Designing an antibody Fv against an Aliiroseovarius antitoxin

A phenylalanine at the very end of the target sequence is the landmark of this site, its ring surrounded by side chains from both antibody chains. The target is an MbcA/ParS/Xre antitoxin family protein from an unclassified Aliiroseovarius.

Target sequence: MSNDDTKADIAEKAAILTKTALRAADQLGVCSNALGKILGVSASQISRFNAGAAVIDPRSKAGELAGLFLRAHQSLVTISGGNDGVARSWVSSPNIALGARPVDQMTTVKGLIQVVAYLDTRREPF

Starting Fv: VH: EVQLVESGGGLVQPGGSLRLSCAASGYIIEKSLTHWVRQAPGKGLEWVARVIPGLGTTSYNQKFKGRFTLSVDNSKNTAYLQMNSLRAEDTAVYYCARGALRWWGQGTLVTVSS VL: DIQMTQSPSSLSASVGDRVTITCRSSQSIGKFLGNSLLHWYQQKPGKAPKLLIYTASKLQSGVPSRFSGSGSGTDFTLTISSLQPEDFATYFCSQSEDYSWTFGQGTKVEIK

Co-folded model of the target and the binder:
């Protein structure tokens, strides 16, 4: 009970991570090209994720980047009260503190961390 | 009940160093933003530094040019502000604050004088 | 950094008066997810600041309804509709739009 159960749990976590990342990108209006840059994978790998032909390994660099991307998405959901239009508009609009559009900032590791930090400082309750 | 208690203030000579403490209770310091904000006598409020939980990134007001360092000891639920190369203009009450600056400590006075 | 300028720097008013304090930013405070990141604090002598109004117009829990905030862009206003003796204090605006989180220089309200 045993390595097979542990492997099944890991595989399910990878599938959930993949589906959740793709759904978050869709909700934020992040296109496949941008998502590939955010996760550090090719456009063809994004296509394989969408088709169910591959999953993101949670322990890979793409998995770590997906975790950060999802943290940003969860913060946006929290702050916006689930308003997808507000969240999409923010992701695509130039931001004074970031010096760029958040979607563009997220395409580098440093920029993604900066977007997560920006959102983390603003989701605390008043 | 959320409380923040600053300590470590006092009189120090110019060029000296001082470490301030912010003891937090009623919450886990690692789970919330911690800030330092100062106020010179008779003056307004000035943001000094903050640390972002989980990421470990610290942001500083550039005015201080690396003289101040914020750190956190999660095992003691305490944040610190290390202040070096102190100048007379650093004389102020130093507050720690939590989150979106809703919860504030009572402040600790730092006086930099010969 | 976004600089915040308050007006007036001080004022005197009688109990019952309507008091208005303005705060102007050097750059537009855009709406972040529907909220202008502009806040108002009250500070009494010897005490830490107390949050009154957050995101331009929302009243913090426990704050009397005579306090209100309004504004957008670069111009924001704190209004006390009927000044009370306990409102003697200094009032600060602050912005959290960029990373600097700067404060206005303060407005001292004295009751006559």
């Amino acid at each position: 009970m045993s390595n097979d159960d542990t492997k099944a749990d890991i595989a399910e976590k990878a599938a959930i991570l993949t589906k959740t990342a793709l759904r978050a990108a869709d909700q934020l209006g992040v296109c496949s090209n941008a998502l590939g840059k955010i996760l550090g994978v090719s456009a063809s790998q994004i296509s394989r994720f969408n088709a169910g032909a591959a999953v993101i390994d949670p322990r890979s660099k793409a998995g770590e980047l997906a975790g950060l991307f999802l943290r940003a998405h969860q913060s946006l959901v929290t702050i916006s009260g689930g308003n997808d239009g507000v969240a999409r508009s923010w992701v695509s609009s130039p931001n004074i503190a970031l010096g760029a559009r958040p979607v563009d900032q997220m395409t580098t590791v440093k920029g993604l961390i900066q977007v997560v930090a920006y959102l983390d400082t603003r989701r605390e309750p008043f | 009940e959320v409380q923040l208690v600053e300590s470590g203030g006092g009189l120090v000579q110019p060029g000296g160093s001082l470490r301030l403490s912010c003891a937090a209770s009623g919450y886990i310091i690692e789970k919330s933003l911690t800030h330092w904000v100062r106020q010179a006598p008779g003056k307004g409020l000035e943001w000094v530094a903050r640390v972002i939980p989980g990421l470990g990134t610290t942001s500083y007001n550039q005015k201080f040019k690396g003289r101040f360092t914020l750190s956190v000891d999660n095992s003691k639920n305490t944040a610190y502000l290390q202040m070096n190369s102190l100048r007379a203009e650093d004389t102020a009450v130093y507050y720690c604050a939590r989150g979106a600056l809703r919860w504030w400590g009572q402040g600790t006075l730092v006086t930099v004088s010969s | 950094d976004i600089q915040m300028t308050q007006s007036p720097s001080s004022l005197s008013a009688s109990v019952g008066d309507r008091v208005t304090i303005t705060c102007r930013s050097s750059q537009s405070i855009g709406k972040f997810l529907g909220n202008s990141l502009l806040h108002w604090y009250q500070q009494k002598p010897g005490k830490a600041p107390k949050l009154l109004i957050y995101t331009a117009s929302k009243l913090q829990s426990g704050v009397p309804s005579r306090f209100s905030g309004s504004g957008s862009g670069t111009d924001f206003t704190l209004t006390i509709s009927s000044l009370q003796p306990e409102d003697f204090a200094t009032y600060f605006c602050s912005q959290s739009e960029d990373y600097s989180w700067t404060f206005g220089q303060g407005t001292k309200v004295e009751i006559k």

All structures and binding effects here come from computer modelling, and none is measured. Numbering is sequential along each chain. Antibody residues are marked heavy-chain or light-chain; unmarked residues are the target's.

At the start, that phenylalanine, F126, lies among heavy-chain A100 and R102 and light-chain H39, L51, Y54 and T55. The preceding helix presents A117, Y118, T121 and R122 to the antibody, while light-chain F32 and L33 cover a hydrophobic patch around I79 and W90. Each step modifies the current lead, initially this design.

Step 1. With light-chain Q60E in place, the target is predicted to be engaged worse than by the current lead. The CDR-L2 glutamine hydrogen-bonds to the backbone of F126, whereas the variant cannot be placed reliably. Glutamate lacks the amide's hydrogen-bond donor, and its charge may be unwelcome near the end of the target chain.

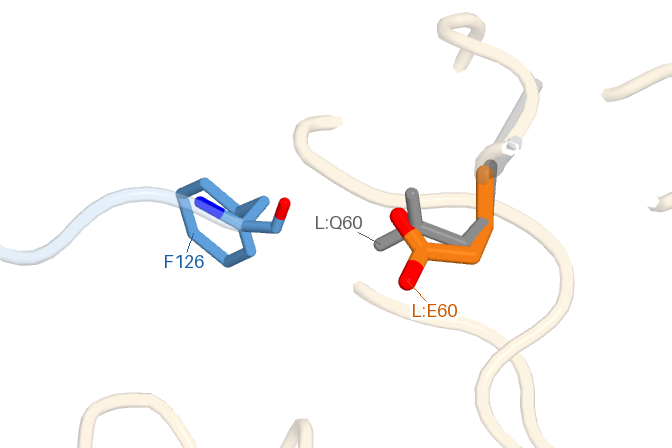
Light-chain Q60E beside target F126, overlaid on the earlier pose, with the old side chain gray, the new one orange and the target blue. In every panel, a dashed line is a polar contact in that particular model; some don't hold up in repeat predictions, and the text doesn't count them.

Step 2. For binding, heavy-chain G99A presumably makes the antibody inferior to the current lead. This CDR-H3 glycine only grazes E124, and the alanine variant has no dependable pose. Perhaps there is no room for a methyl group, or the loop needs glycine's backbone freedom.

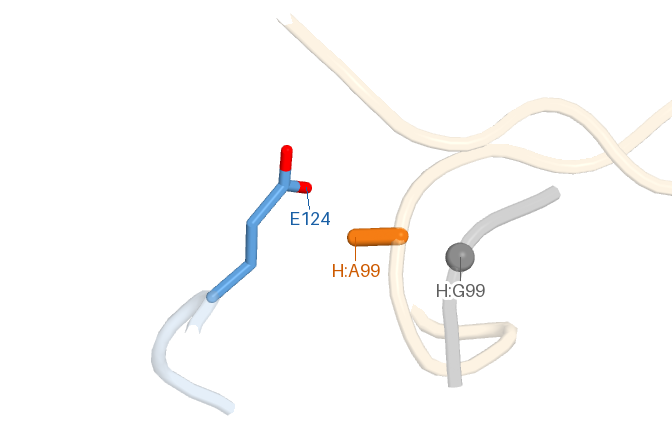
Heavy-chain G99A beside target E124.

Step 3. Heavy-chain T57S/R102H is expected to weaken binding. The CDR-H2 threonine has no lasting target contact, while the CDR-H3 arginine lies against F126 and hydrogen-bonds to its backbone. The variant's placement is uncertain. Histidine may fit poorly beside F126, but the paired substitutions cannot be judged separately.

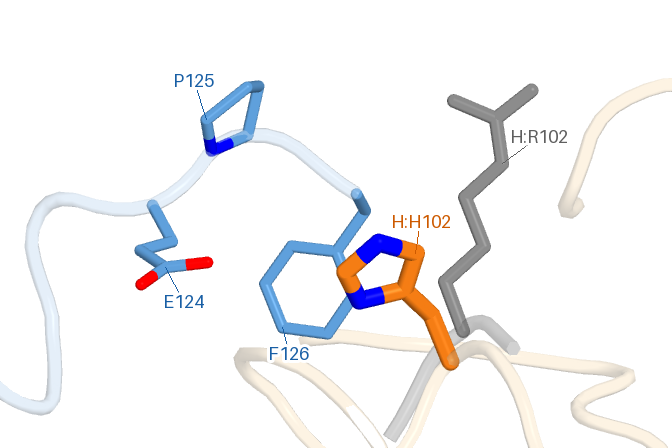
Heavy-chain R102H with target E124, P125 and F126.

Step 4. The variant with heavy-chain L33R and light-chain E97Q performs far worse than the current lead in the prediction. The CDR-H1 leucine rests against T121 and E124, with a backbone hydrogen bond to the latter; the CDR-L3 glutamate's backbone bonds to R122. No trustworthy pose emerges afterward. A long, charged arginine plausibly disrupts the leucine's packing, though its share of the loss is unknown.

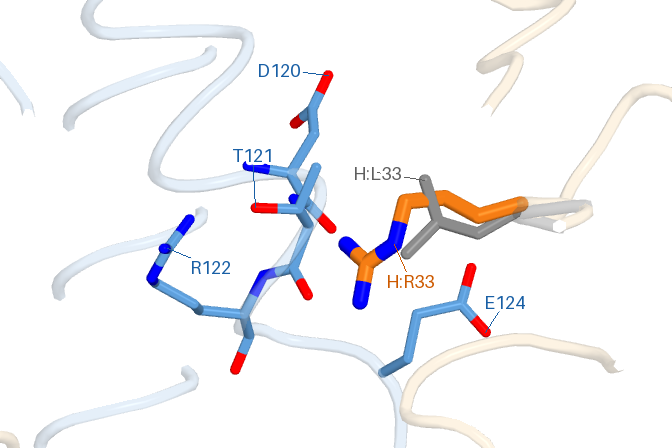
Heavy-chain L33R overlaid on the earlier pose, with target D120, T121, R122 and E124.

Step 5. With heavy-chain I52D and light-chain S96P in place, modelled engagement is far worse than with the current lead. The isoleucine covers A117 and T121, and the serine's backbone hydrogen-bonds to R122; the variant finds no clear binding position. Either substitution could be responsible: aspartate brings charge to a largely nonpolar contact, and proline may distort CDR-L3.

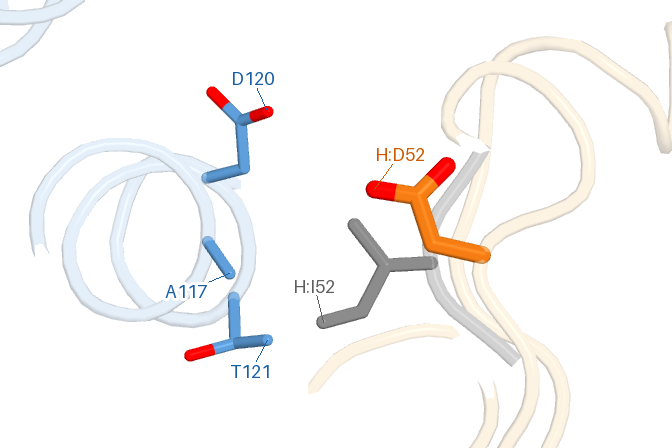
Heavy-chain I52D overlaid on the earlier pose, with target A117, D120 and T121.

Step 6. Heavy-chain L33N makes a binder predicted to be inferior to the current lead. The leucine's contacts with T121 and E124 give way to an uncertain pose. Asparagine is similar in size but polar, which suggests that hydrophobic character matters here.

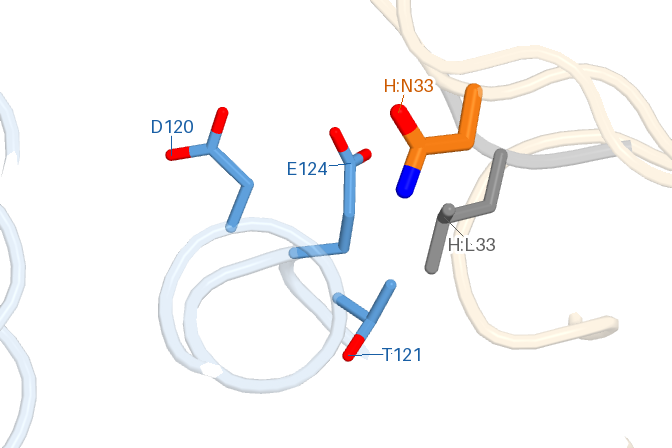
Heavy-chain L33N with target D120, T121 and E124.

Step 7. Heavy-chain L33Y is expected to weaken binding. Again the complex cannot be modelled with confidence. Tyrosine offers ample nonpolar surface, but may be too bulky for leucine's place against T121 and E124. Together, the arginine, asparagine and tyrosine variants suggest a preference for a medium-sized aliphatic side chain. The starting design remains the current lead.

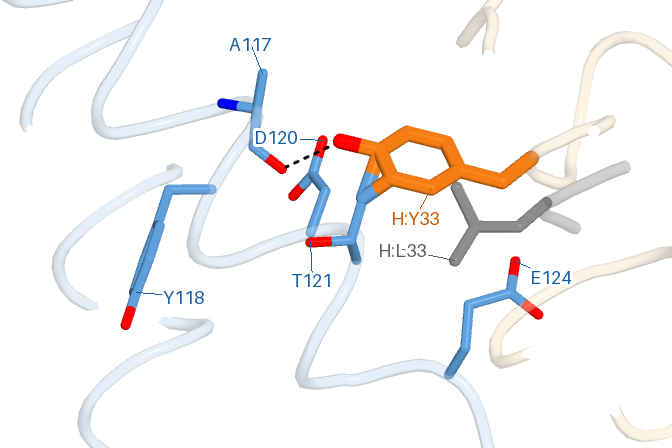
Heavy-chain L33Y with target A117, Y118, D120, T121 and E124.

Step 8. The light-chain L37Y variant is computed to perform better than the current lead, and replaces it. Leucine at this CDR-L1 position touches R122; tyrosine keeps that contact and also reaches F126, which probably explains the gain. Elsewhere, light-chain E97 gains a salt bridge with R122, while light-chain D98 loses its backbone hydrogen bond to R122 and heavy-chain I52 loses contact with T121.

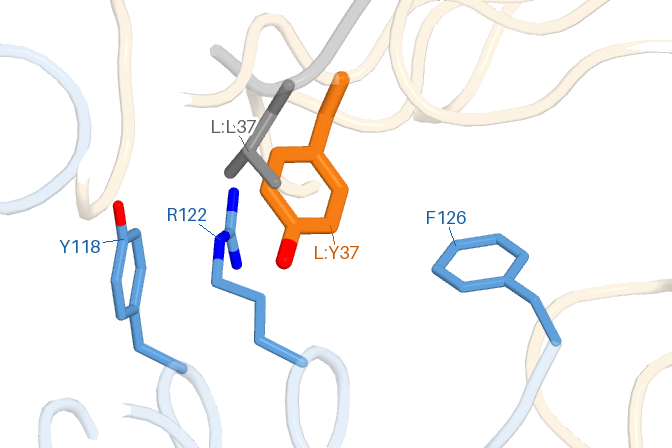
Light-chain L37Y with target Y118, R122 and F126.

Step 9. With heavy-chain R102G in place, the target is predicted to be engaged about as well as by the current lead. Glycine gives up arginine's packing and hydrogen bond at F126, scarcely reaching it. However, heavy-chain W103 and light-chain L51 pick up contact with F126, and heavy-chain A100 forms a backbone-to-backbone hydrogen bond with P125. These neighbours may compensate, so a well-connected side chain need not be essential. The substitution is not kept.

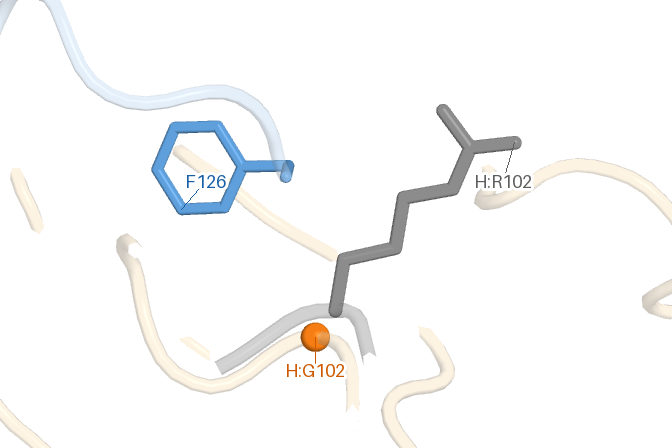
Heavy-chain R102G beside target F126.

Step 10. Heavy-chain G54S makes a binder predicted to be superior to the current lead, and is carried forward. The CDR-H2 glycine only brushes R71, whereas serine hydrogen-bonds to it through both backbone and side chain. A small hydroxyl is a good acceptor for arginine's guanidinium group. That apparently outweighs the loss of backbone hydrogen bonds from heavy-chain L33 to E124 and heavy-chain P53 to R71.

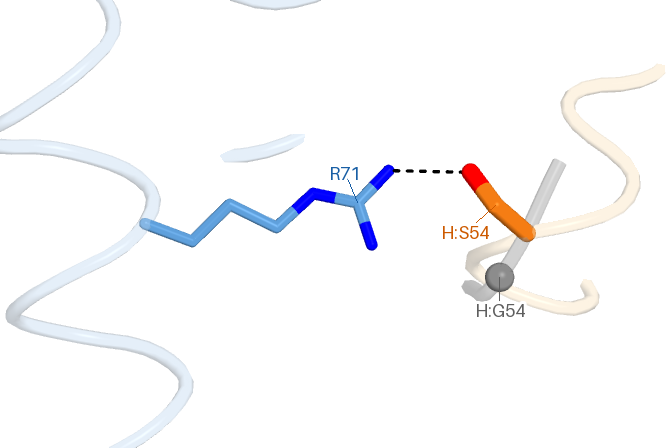
Heavy-chain G54S beside target R71.

Step 11. Light-chain L33Y/D98W is expected to leave binding about as it is. Tyrosine retains leucine's contacts with I79, S80, V86 and W90 and adds L76. Tryptophan lies against I96 and A97, where aspartate only skimmed A97 and R122. Light-chain E97 gains a hydrogen bond to Y118, and light-chain W101 replaces heavy-chain R50 against T121. The contacts do not explain why this added packing brings no net benefit, and the pair is set aside.

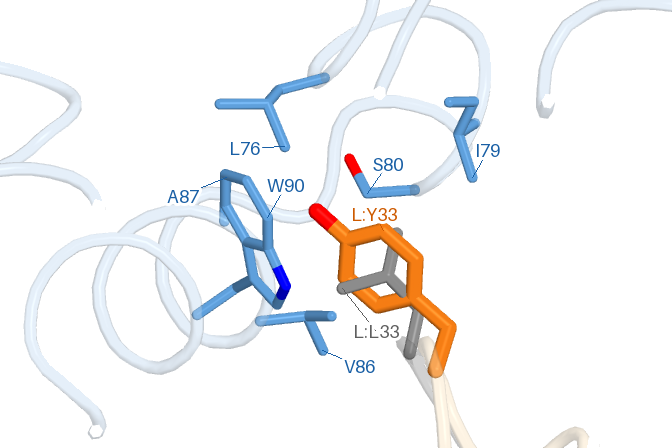
Light-chain L33Y with target L76, I79, S80, V86, A87 and W90.

Step 12. The light-chain Y37F variant performs worse than the current lead in the model. Both rings touch R122 and F126, so the contacts leave the loss unexplained. The hydroxyl seems to matter along with the ring's reach, perhaps by suiting the polar surroundings of R122. Tyrosine stays.

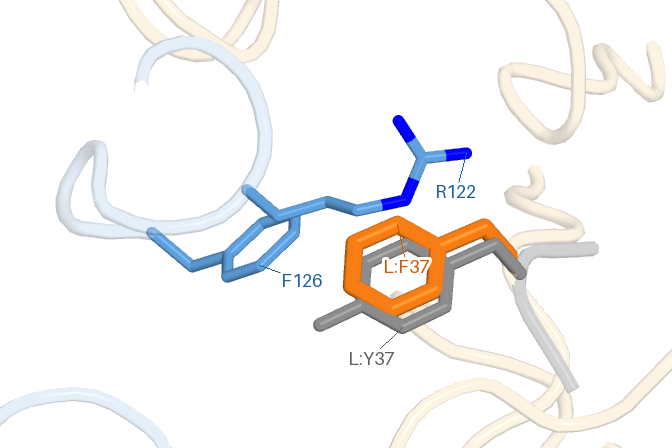
Light-chain Y37F with target R122 and F126.

Step 13. With light-chain S28E/D98P in place, predicted engagement is better than with the current lead, and both substitutions are kept. Neither serine nor glutamate at light-chain position 28 holds a target contact. Proline settles against Y118 and R122, where aspartate made only glancing contact with A97 and R122. Light-chain W101 takes over from heavy-chain R50 at T121, and light-chain E97 loses its backbone hydrogen bond to R122. Proline may add packing and stiffen CDR-L3, but an indirect contribution from the glutamate cannot be excluded.

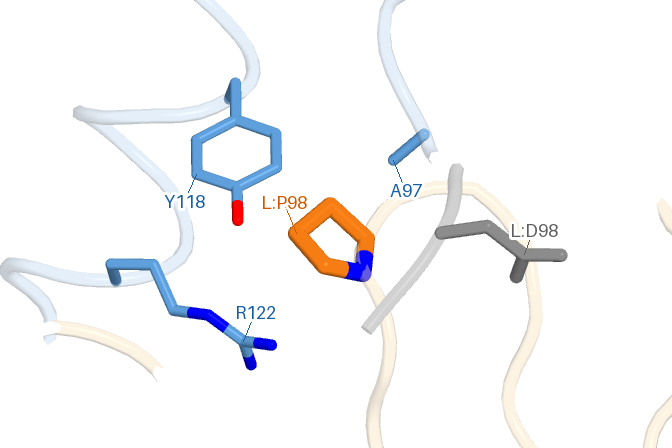
Light-chain D98P with target A97, Y118 and R122.

Step 14. Heavy-chain T57S with light-chain E97Q leaves the binder on par with the current lead in computed binding. Threonine grazes I113 and A117, and serine only A117. Glutamine loses the salt bridge to R122, keeping faint contact with it and A97. The bridge may therefore contribute little, unless the serine offsets its loss. Neither substitution is kept.

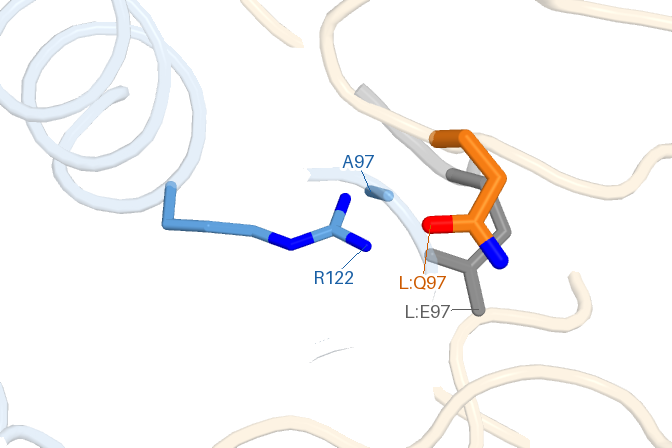
Light-chain E97Q with target A97 and R122.

The best design is the one from step 13, carrying heavy-chain G54S and light-chain S28E/L37Y/D98P. It is predicted to bind far better than the starting Fv, and its interface is modelled with confidence.

Final Fv: VH: EVQLVESGGGLVQPGGSLRLSCAASGYIIEKSLTHWVRQAPGKGLEWVARVIPSLGTTSYNQKFKGRFTLSVDNSKNTAYLQMNSLRAEDTAVYYCARGALRWWGQGTLVTVSS VL: DIQMTQSPSSLSASVGDRVTITCRSSQEIGKFLGNSYLHWYQQKPGKAPKLLIYTASKLQSGVPSRFSGSGSGTDFTLTISSLQPEDFATYFCSQSEPYSWTFGQGTKVEIK

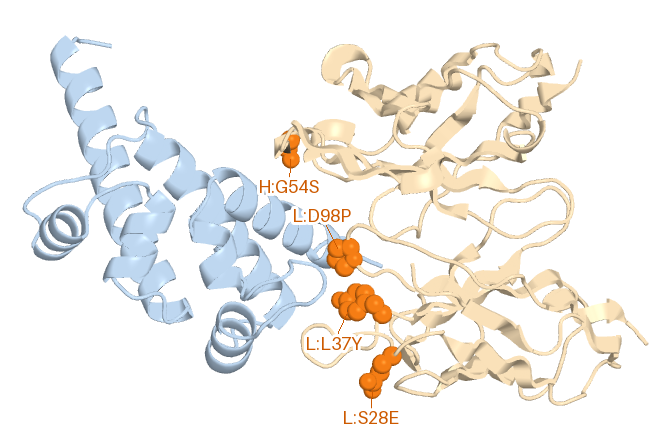
The final complex, with the target pale blue, the antibody pale orange and side chains that differ from the start as orange spheres.

For this target, the predictions favor a binder that encloses F126 and R122 together. Tyrosine at light-chain 37 touches both and is preferred to leucine or phenylalanine. A small hydrogen-bonding serine at heavy-chain 54 suits R71, and proline at light-chain 98, tested only alongside light-chain S28E, fits against Y118 and R122. Nonpolar contacts complete the site: heavy-chain L33, I52 and L55 along the helix bearing A117 and T121, and light-chain F32 and L33 over the W90 patch.

The predictions disfavor polar or bulky replacements for heavy-chain L33, alanine at heavy-chain 99 and glutamate at light-chain 60. They also argue against heavy-chain T57S/R102H and, strongly, heavy-chain I52D combined with light-chain S96P. Larger aromatics at light-chain 33 and 98 together bring no predicted gain, so matching each side chain to its neighbours appears to matter more than adding surface.